Reading the interface of a phosphatase minibinder

The target is a bacterial protein containing a tyrosine-specific protein phosphatase domain, with this sequence: MENIFWVFEKRLAGRPGPDEVPWDLGEIYGAGFRAILSLENNVDPAEIKNFGFEYLLAPMPDEIPPDDNSISAYKRLLPGAIDFIDVQISKGLPVLVHCHAGMDRTGMAIACFLVRHRGMAPKEALSKVRMTRPVALTSAGYEAAYFAVASSLV

The starting design is a 65-residue minibinder: RKLTKEERHEYKRKYSEYFMKPVEGGPAGLTPEEREDMLRVADLMGQDPADFFRLVAEARELAAQ

Here is the predicted structure of the unmutated complex.
């Protein structure tokens, strides 16, 4: 539970992936999560689904710094991934988002969800994520990439 | 040269640790040896040290709210 950072208490949180910090699906379920969004293919989707989670795998670029191709890919792929978050929350199903480190890709997805589905200005959304995950989107080039991607969602 | 995936993971883990120590522990968060290693890791990841320190300071300010 130490590695879970709630952006919306009991509704939406981020976490490092299981390769970085091992996880227990029973523990995740017991914490209230009912949906998982993987931003890196470092999991067993069948295991997650068989446990009973709603599940989406939406791999995202992890280059540091992100290049123009990465930014274009985020603009193309994030709408579907963050729509998944919105659908599950609308059903009352708490969502766990992860990548490898739970920093840049996880921060990108959650902050962009806040912009697109909660009407936050991009700067406000970034601050809200960083209140619970201070290191989110701090890798070289990721803050600038976030503003470029988020502006495409308003 | 381009970092391998394993190098990115390792350096990002160290970066996160060196970031969070001063955020949580205040000005005495890094030893001189840790600071030197942090600057090396930041350079390998292409992170400007001035940006690193600015981001840490902003995170500390945000956590105080």

The target site is mostly loops. It includes a nonpolar patch around Met103, Pro134 and Val135, the neighboring stretch from Thr138 to Ala140, an exposed Ile64, and acidic residues such as Glu20, Asp62 and Asp104. All structures and binding outcomes here are computed, and none has been measured. Each candidate makes replacements in the baseline, the best binder so far, and is compared with it.

Candidate 1. The binder's Tyr15, in helix 1, rests on target Met103, Val135 and Thr138 and hydrogen-bonds to Thr138. Its loop residue Gln47 bonds to the Thr138 backbone and touches target Ala140. What does Tyr15His + Gln47Glu do? Prediction: Computed binding goes down sharply. His15 keeps the hydrogen bonds but contacts only Thr138, while Glu47 loses the backbone bond, perhaps because a carboxylate cannot donate hydrogen as an amide can. Either replacement could be responsible.

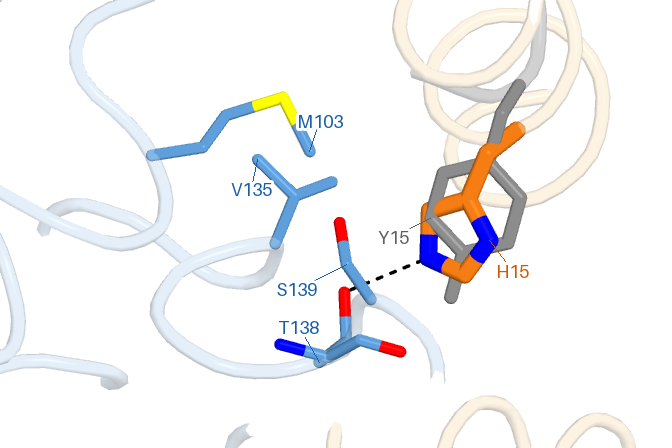
Tyr15His near target Met103, Val135 and Thr138, with the old side chain gray, the new one orange and target residues blue. Dashes in these pictures mark polar contacts in a single prediction; the text counts only contacts that most of the models share.

Candidate 2. In binder helix 1, Lys12 lies against target Ala101 and Met103 and forms a salt bridge with Asp104, while Phe19 covers target Pro134, Val135 and Thr138. How does Lys12Val + Phe19Met fare? Prediction: It scores far below the baseline. No reliable bound arrangement emerges. Valine lacks lysine's reach and charge, and methionine lacks a flat ring, so both are plausible causes.

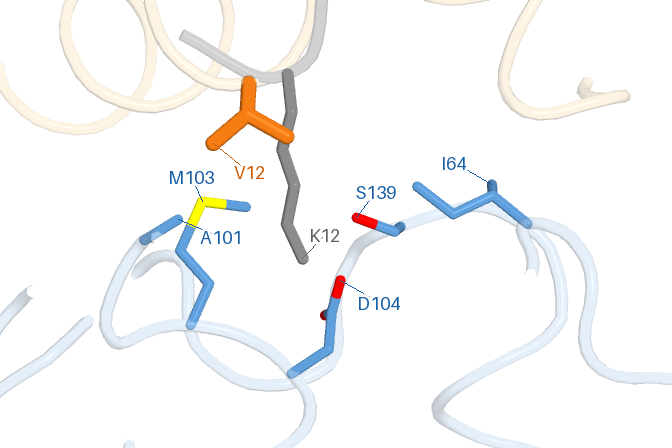
Lys12Val overlaid on the baseline complex, near target Ala101, Met103 and Asp104.

Candidate 3. Arg35, in binder helix 2, makes no lasting contact with the target. What follows from Arg35Phe? Prediction: The replacement is predicted to be very harmful. Phe35 also stays clear of the target, but contacts change elsewhere: binder Tyr15 loses target Met103 and a hydrogen bond to Thr138, while new salt bridges appear. Local contacts do not explain the drop.

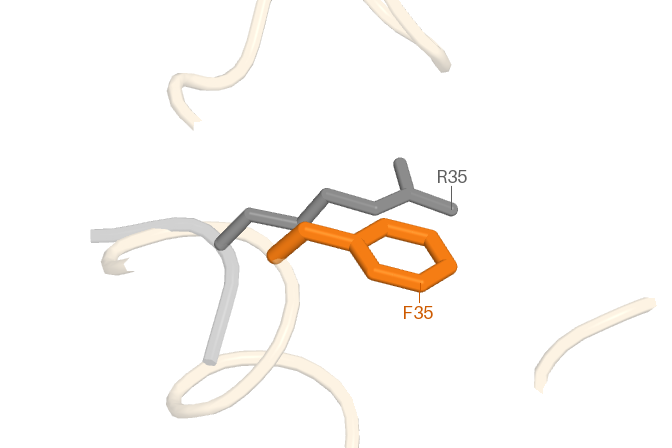
Arg35Phe, with no target residue near enough to draw.

Candidate 4. Binder Lys12 pairs with target Asp104, and binder Tyr15 spans target Met103, Val135 and Thr138. How does Lys12Asn + Tyr15Trp compare? Prediction: It ranks worse. Asn12 touches Met103 and hydrogen-bonds to target Ser139, but cannot form the salt bridge. Trp15 retains a hydrogen bond to Thr138 without tyrosine's packing. The lost charge or a poorer fit of the larger ring may contribute.

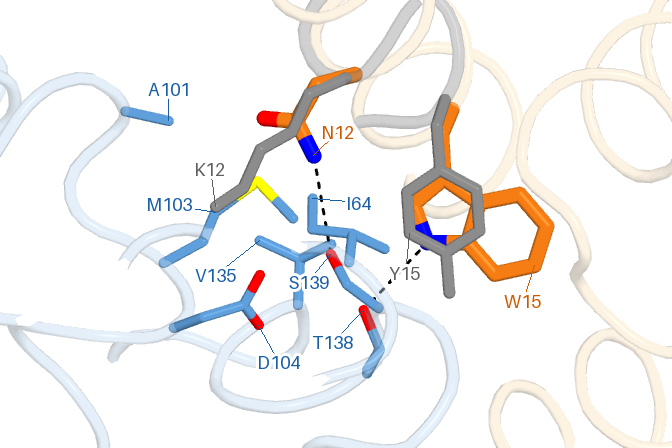
Lys12Asn + Tyr15Trp near target Met103, Asp104, Thr138 and Ser139.

Candidate 5. Pro22, in binder helix 1, has no consistent partner on the target. What is the effect of Pro22Leu? Prediction: It is predicted to strengthen binding, and the candidate becomes the baseline. Leu22 gains no partner itself. However, binder Lys12 trades target Ala101 for Ile64, binder Ser16 meets target Val135, and binder Arg54 pairs with target Glu143, although binder Val23 leaves target Pro134. Proline lacks a backbone NH and tends to disturb helices, so leucine may help by changing how helix 1 sits.

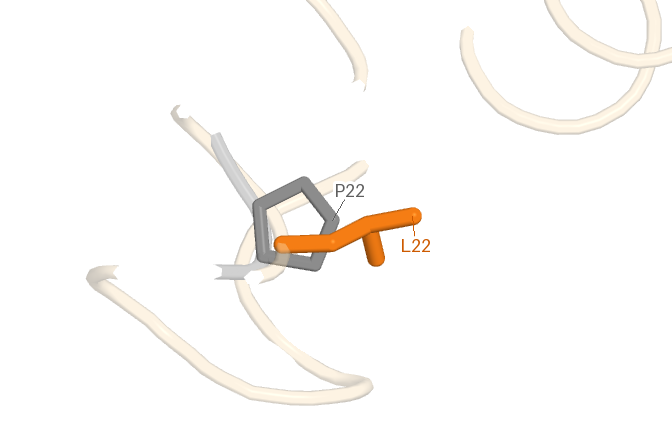
Pro22Leu, with no target residue within drawing distance.

Candidate 6. Binder Lys12 now touches target Ile64 and Met103 and still pairs with Asp104. Binder Gln47 bonds to the backbone of target Thr138. Where does Lys12Phe + Gln47Ile rank? Prediction: Far worse than the baseline, and the model cannot place the binder with confidence. Both new side chains are nonpolar and unable to supply the salt bridge or hydrogen bond, a likely cost that cannot be divided between them.

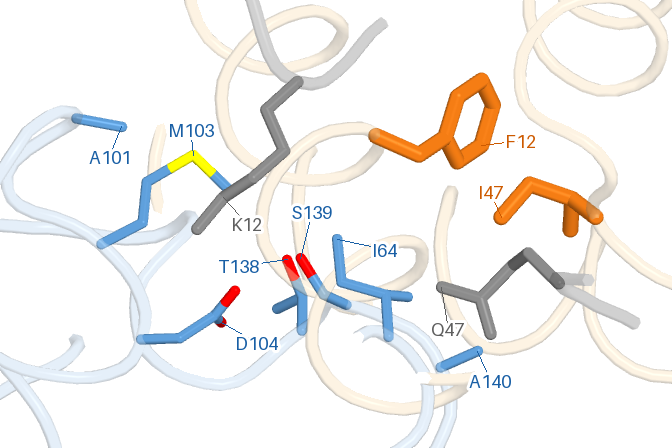
Lys12Phe + Gln47Ile superimposed on the baseline complex, near target Met103, Asp104, Thr138 and Ala140.

Candidate 7. Gln47, in the binder's loop, touches target Ala140 as well as bonding to the Thr138 backbone. What does Gln47Leu do alone? Prediction: Computed binding goes down. Leu47 only grazes those residues, and binder Tyr15 loses target Val135. Leucine is close to glutamine in size but has no amide, which suggests that the hydrogen bond matters here.

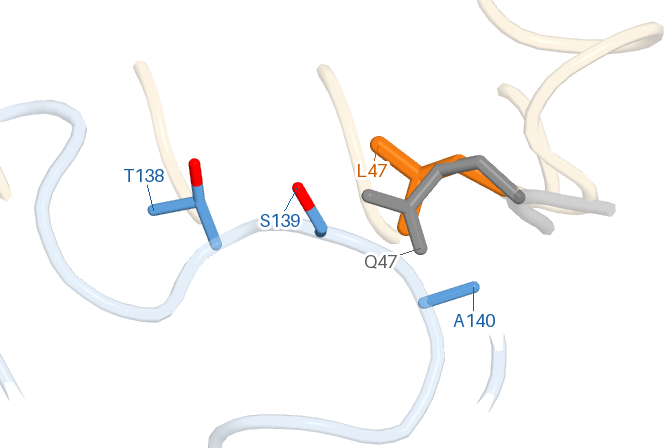
Gln47Leu beside target Thr138, Ser139 and Ala140.

Candidate 8. Ser16, in binder helix 1, sits against target Val135. How does Ser16Glu affect binding? Prediction: It is predicted to be harmless, with no clear gain, so the baseline stays. Glu16 keeps Val135 and adds a salt bridge to target Arg133. The attraction may be offset by the cost of drawing charged groups out of water.

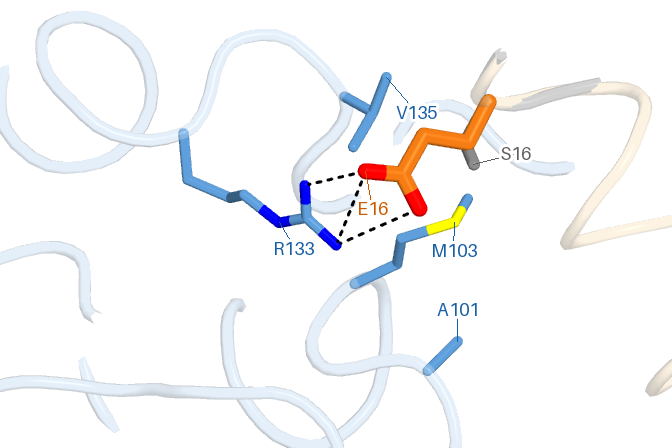
Ser16Glu near target Met103, Arg133 and Val135.

Candidate 9. Arg8, in binder helix 1, lies along target Asp62, Glu63 and Ile64, forming salt bridges with the acids and a hydrogen bond to the Asp62 backbone. Binder Gln47 bonds to target Thr138. What comes of Arg8Asp + Gln47Ser? Prediction: The pair is predicted to weaken binding. Asp8 holds no lasting contact, as might be expected of an acid facing an acidic loop. Ser47 just brushes target Ala140 and seems too short to reach Thr138. Both losses may count.

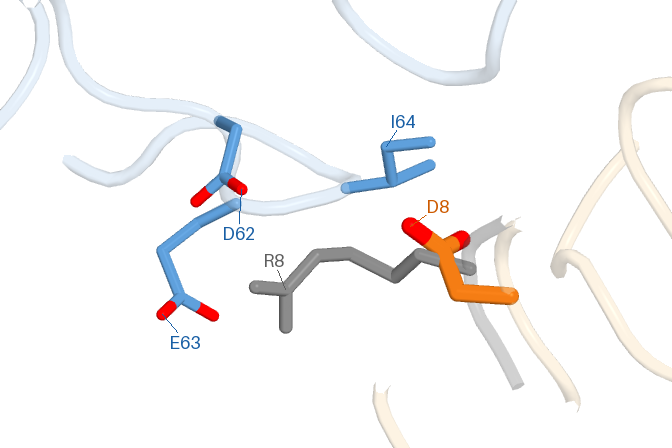
Arg8Asp facing target Asp62, Glu63 and Ile64.

Candidate 10. In binder helix 1, Tyr15 packs against target Met103, Val135 and Thr138 and hydrogen-bonds to Thr138, while Val23 has no regular contact. How does Tyr15Glu + Val23Tyr fare? Prediction: It scores above the baseline and takes its place. Glu15 only skims target Ser139, while Tyr23 settles on target Pro134. Binder Ser16, Met20 and Lys12 pick up target Met103, Val135 and Ala101, respectively, although binder Arg8 loses target Glu63. Aromatic rings stack well on proline, and removing Tyr15 may let the helix reseat, but neither replacement can take the credit alone.

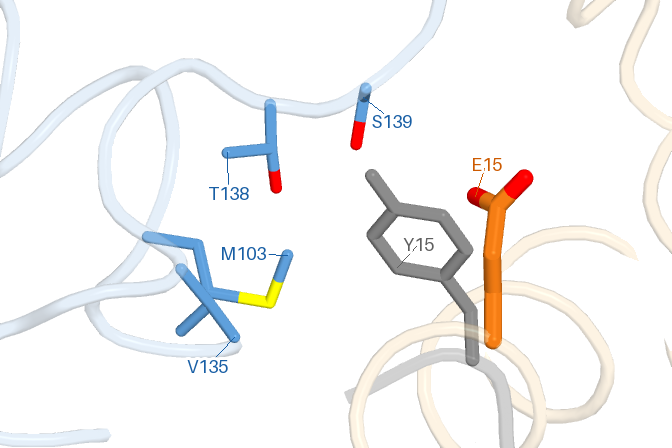
Tyr15Glu near target Met103, Val135, Thr138 and Ser139.

Candidate 11. Binder Phe19 covers target Pro134, Val135 and Thr138, and Met45, in binder helix 2, touches target Ile64. What does Phe19His + Met45Phe do? Prediction: Computed binding falls steeply. His19 retains only Val135, and Phe45 loses Ile64. The smaller, more polar ring probably covers the patch poorly, and rigid phenylalanine may not follow methionine's flexible path.

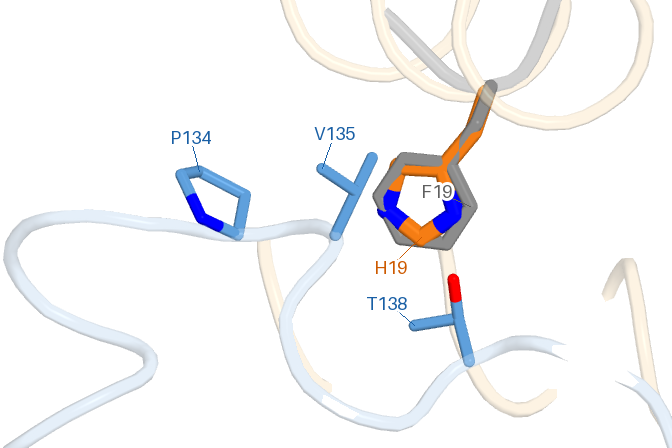
Phe19His over target Pro134, Val135 and Thr138.

Candidate 12. Arg13, in binder helix 1, forms a salt bridge with target Glu20, and Ala59, in helix 3, lightly touches target Pro134. How does Arg13Pro + Ala59Glu compare? Prediction: It ranks much worse. Glu59 packs against Pro134 and pairs with target Arg130, but binder Leu62 loses its contact with that arginine. Pro13 gives up the Glu20 bridge and may distort its helix, so the new ion pair could simply be outweighed.

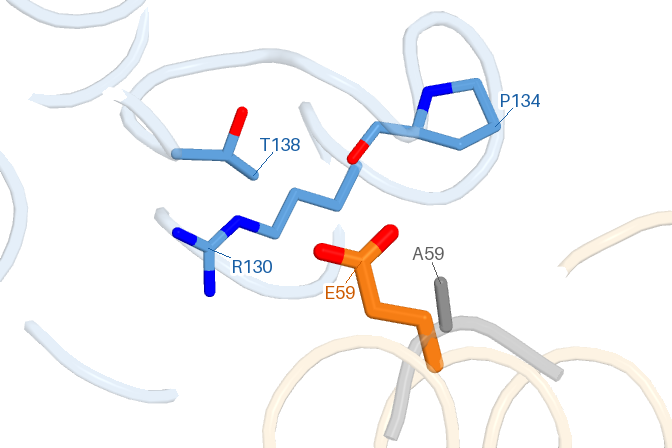
Ala59Glu near target Arg130, Pro134 and Thr138.

Candidate 13. Binder Ser16 now rests on target Met103, and Gly46, in the binder's loop, just reaches target Ala140. What follows from Ser16Asn + Gly46Lys? Prediction: The pair is predicted to weaken binding greatly. Lys46 gains a hydrogen bond to the backbone of target Thr138, but Asn16 makes only glancing contacts and binder Met20 leaves target Pro134. Glycine may allow a loop shape that lysine resists. Size alone is a doubtful explanation at position 16, since an earlier baseline tolerated glutamate.

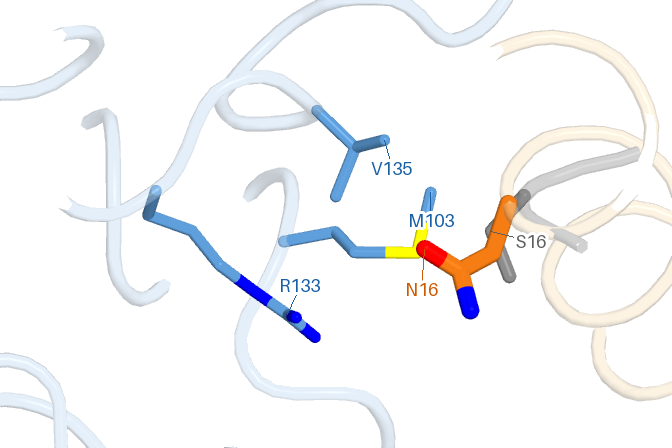
Ser16Asn near target Met103, Arg133 and Val135.

Candidate 14. Binder Glu15 skims target Ser139, and Leu62, in binder helix 3, nestles against target Ser127, Arg130 and Met131. Where does Glu15Phe + Leu62Phe rank? Prediction: It scores far below the baseline. Phe15 packs on target Met103, Val135 and Thr138, but binder Ser16 and Met20 lose contacts with that patch, and binder Arg13 loses target Glu20. Phe62 keeps only Met131. Either ring may displace packing that served the complex better.

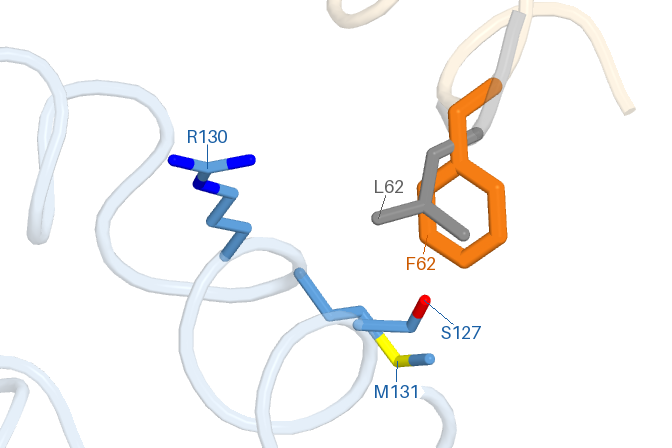
Leu62Phe beside target Ser127, Arg130 and Met131.

Candidate 15. Met20, in binder helix 1, lies on target Pro134 and Val135. What is the effect of Met20Leu? Prediction: It is predicted to be very harmful. The modelled binder changes position, leaving Leu20 against target Ala73, Arg76 and Leu77. Both side chains are nonpolar, so methionine's unbranched, flexible shape may be what suits the original patch.

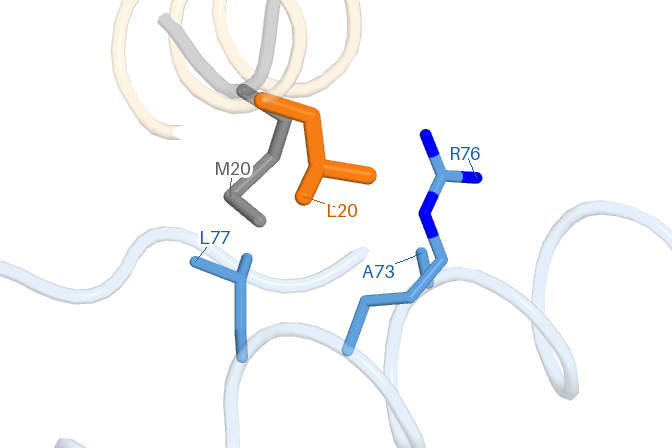
Met20Leu near target Ala73, Arg76 and Leu77, with the baseline binder overlaid on the candidate's position.

Candidate 16. Binder Met45 contacts target Ile64, and Leu55, in binder helix 3, contacts target Thr138. How does Met45Phe + Leu55Asp fare? Prediction: Computed binding drops a long way, and no dependable complex is found. Asp55 puts a charge where a nonpolar side chain packed, not far from target Glu143, which is probably costly. Phe45 also appeared in candidate 11 and may share the blame.

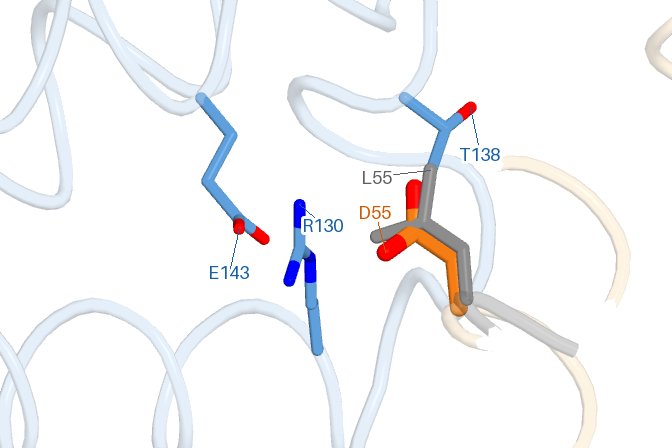
Leu55Asp laid over the baseline complex, near target Arg130, Thr138 and Glu143.

Candidate 17. Binder Arg13 pairs with target Glu20, and binder Gln47 bonds to the backbone of target Thr138. What does Arg13Asn + Gln47Ile do? Prediction: It ranks far worse. Asn13 scarcely reaches Glu20, Ile47 keeps only target Ala140, and binder Lys12 and Ser16 both lose target Met103. Removing polar anchors in separate parts of the binder plausibly loosens the packing between them.

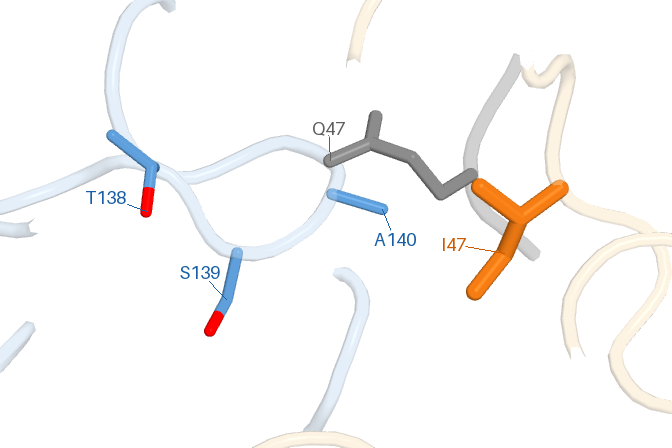
Gln47Ile beside target Thr138, Ser139 and Ala140.

Candidate 18. Tyr23, in binder helix 1, sits on target Pro134. How does Tyr23His compare? Prediction: Computed binding is essentially unchanged, and the baseline keeps tyrosine. His23 makes the same contact, suggesting that either flat ring can serve against this proline.

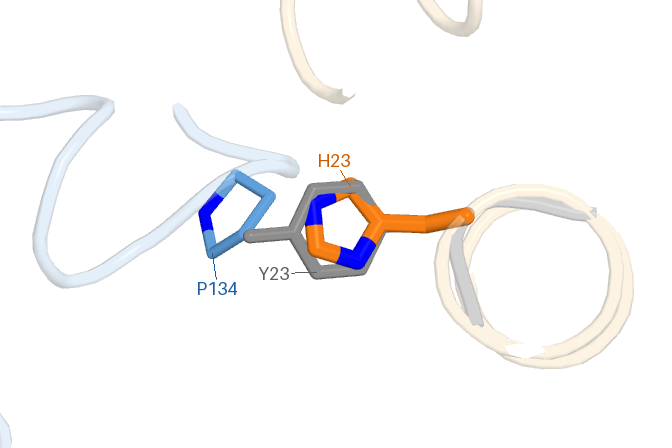
Tyr23His next to target Pro134.

Candidate 19. Phe19, in binder helix 1, spans target Pro134, Val135 and Thr138. What comes of Phe19Leu? Prediction: It is predicted to weaken binding severely. Leu19 reaches only Val135, as histidine did. Nonpolar character alone appears insufficient, and the breadth of the phenyl ring probably matters.

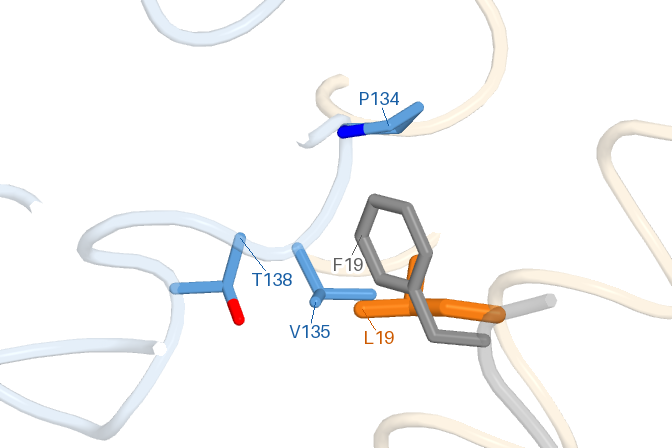
Phe19Leu over target Pro134, Val135 and Thr138.

The best design overall is candidate 10, carrying Tyr15Glu + Pro22Leu + Val23Tyr. It ranks far better than the start in computed binding and has a confidently predicted interface. Its sequence is: RKLTKEERHEYKRKESEYFMKLYEGGPAGLTPEEREDMLRVADLMGQDPADFFRLVAEARELAAQ

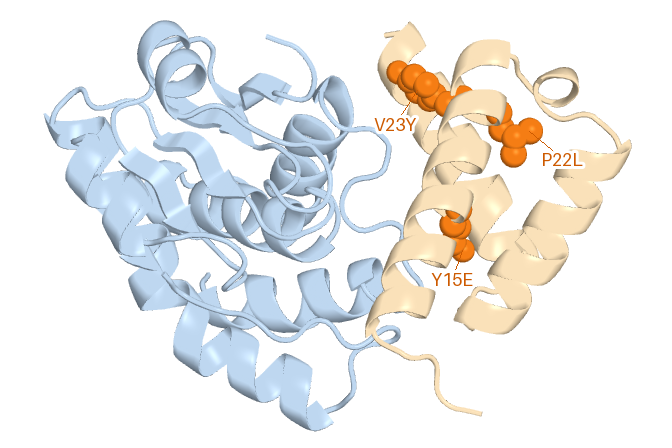
The final complex, with the target pale blue, the binder pale orange and side chains that differ from the start as orange spheres.

What does this target want from a binder? The predictions favor closely fitted cover for target Pro134, Val135 and Thr138, supplied by phenylalanine at binder position 19 and methionine at 20. Even leucine is strongly disfavored at either. They also favor an amide at binder position 47 that can bond to the Thr138 backbone, and leucine over proline at 22. Glutamate at 15 is favored together with a ring at 23, where tyrosine and histidine rank alike.

Evidence from paired replacements is less certain. It supports keeping the binder's positive Arg8, Lys12 and Arg13 opposite target Asp62, Asp104 and Glu20, respectively. It also supports the binder's nonpolar Met45 against target Ile64, Leu55 against target Thr138, and Leu62 against target Ser127, Arg130 and Met131.

The predictions argue against stripping those charges, putting an acid at binder position 8 or 55, or adding bulk just to gain contacts. An extra salt bridge need not raise computed binding, and a replacement away from the interface, such as Arg35Phe, can lower it sharply.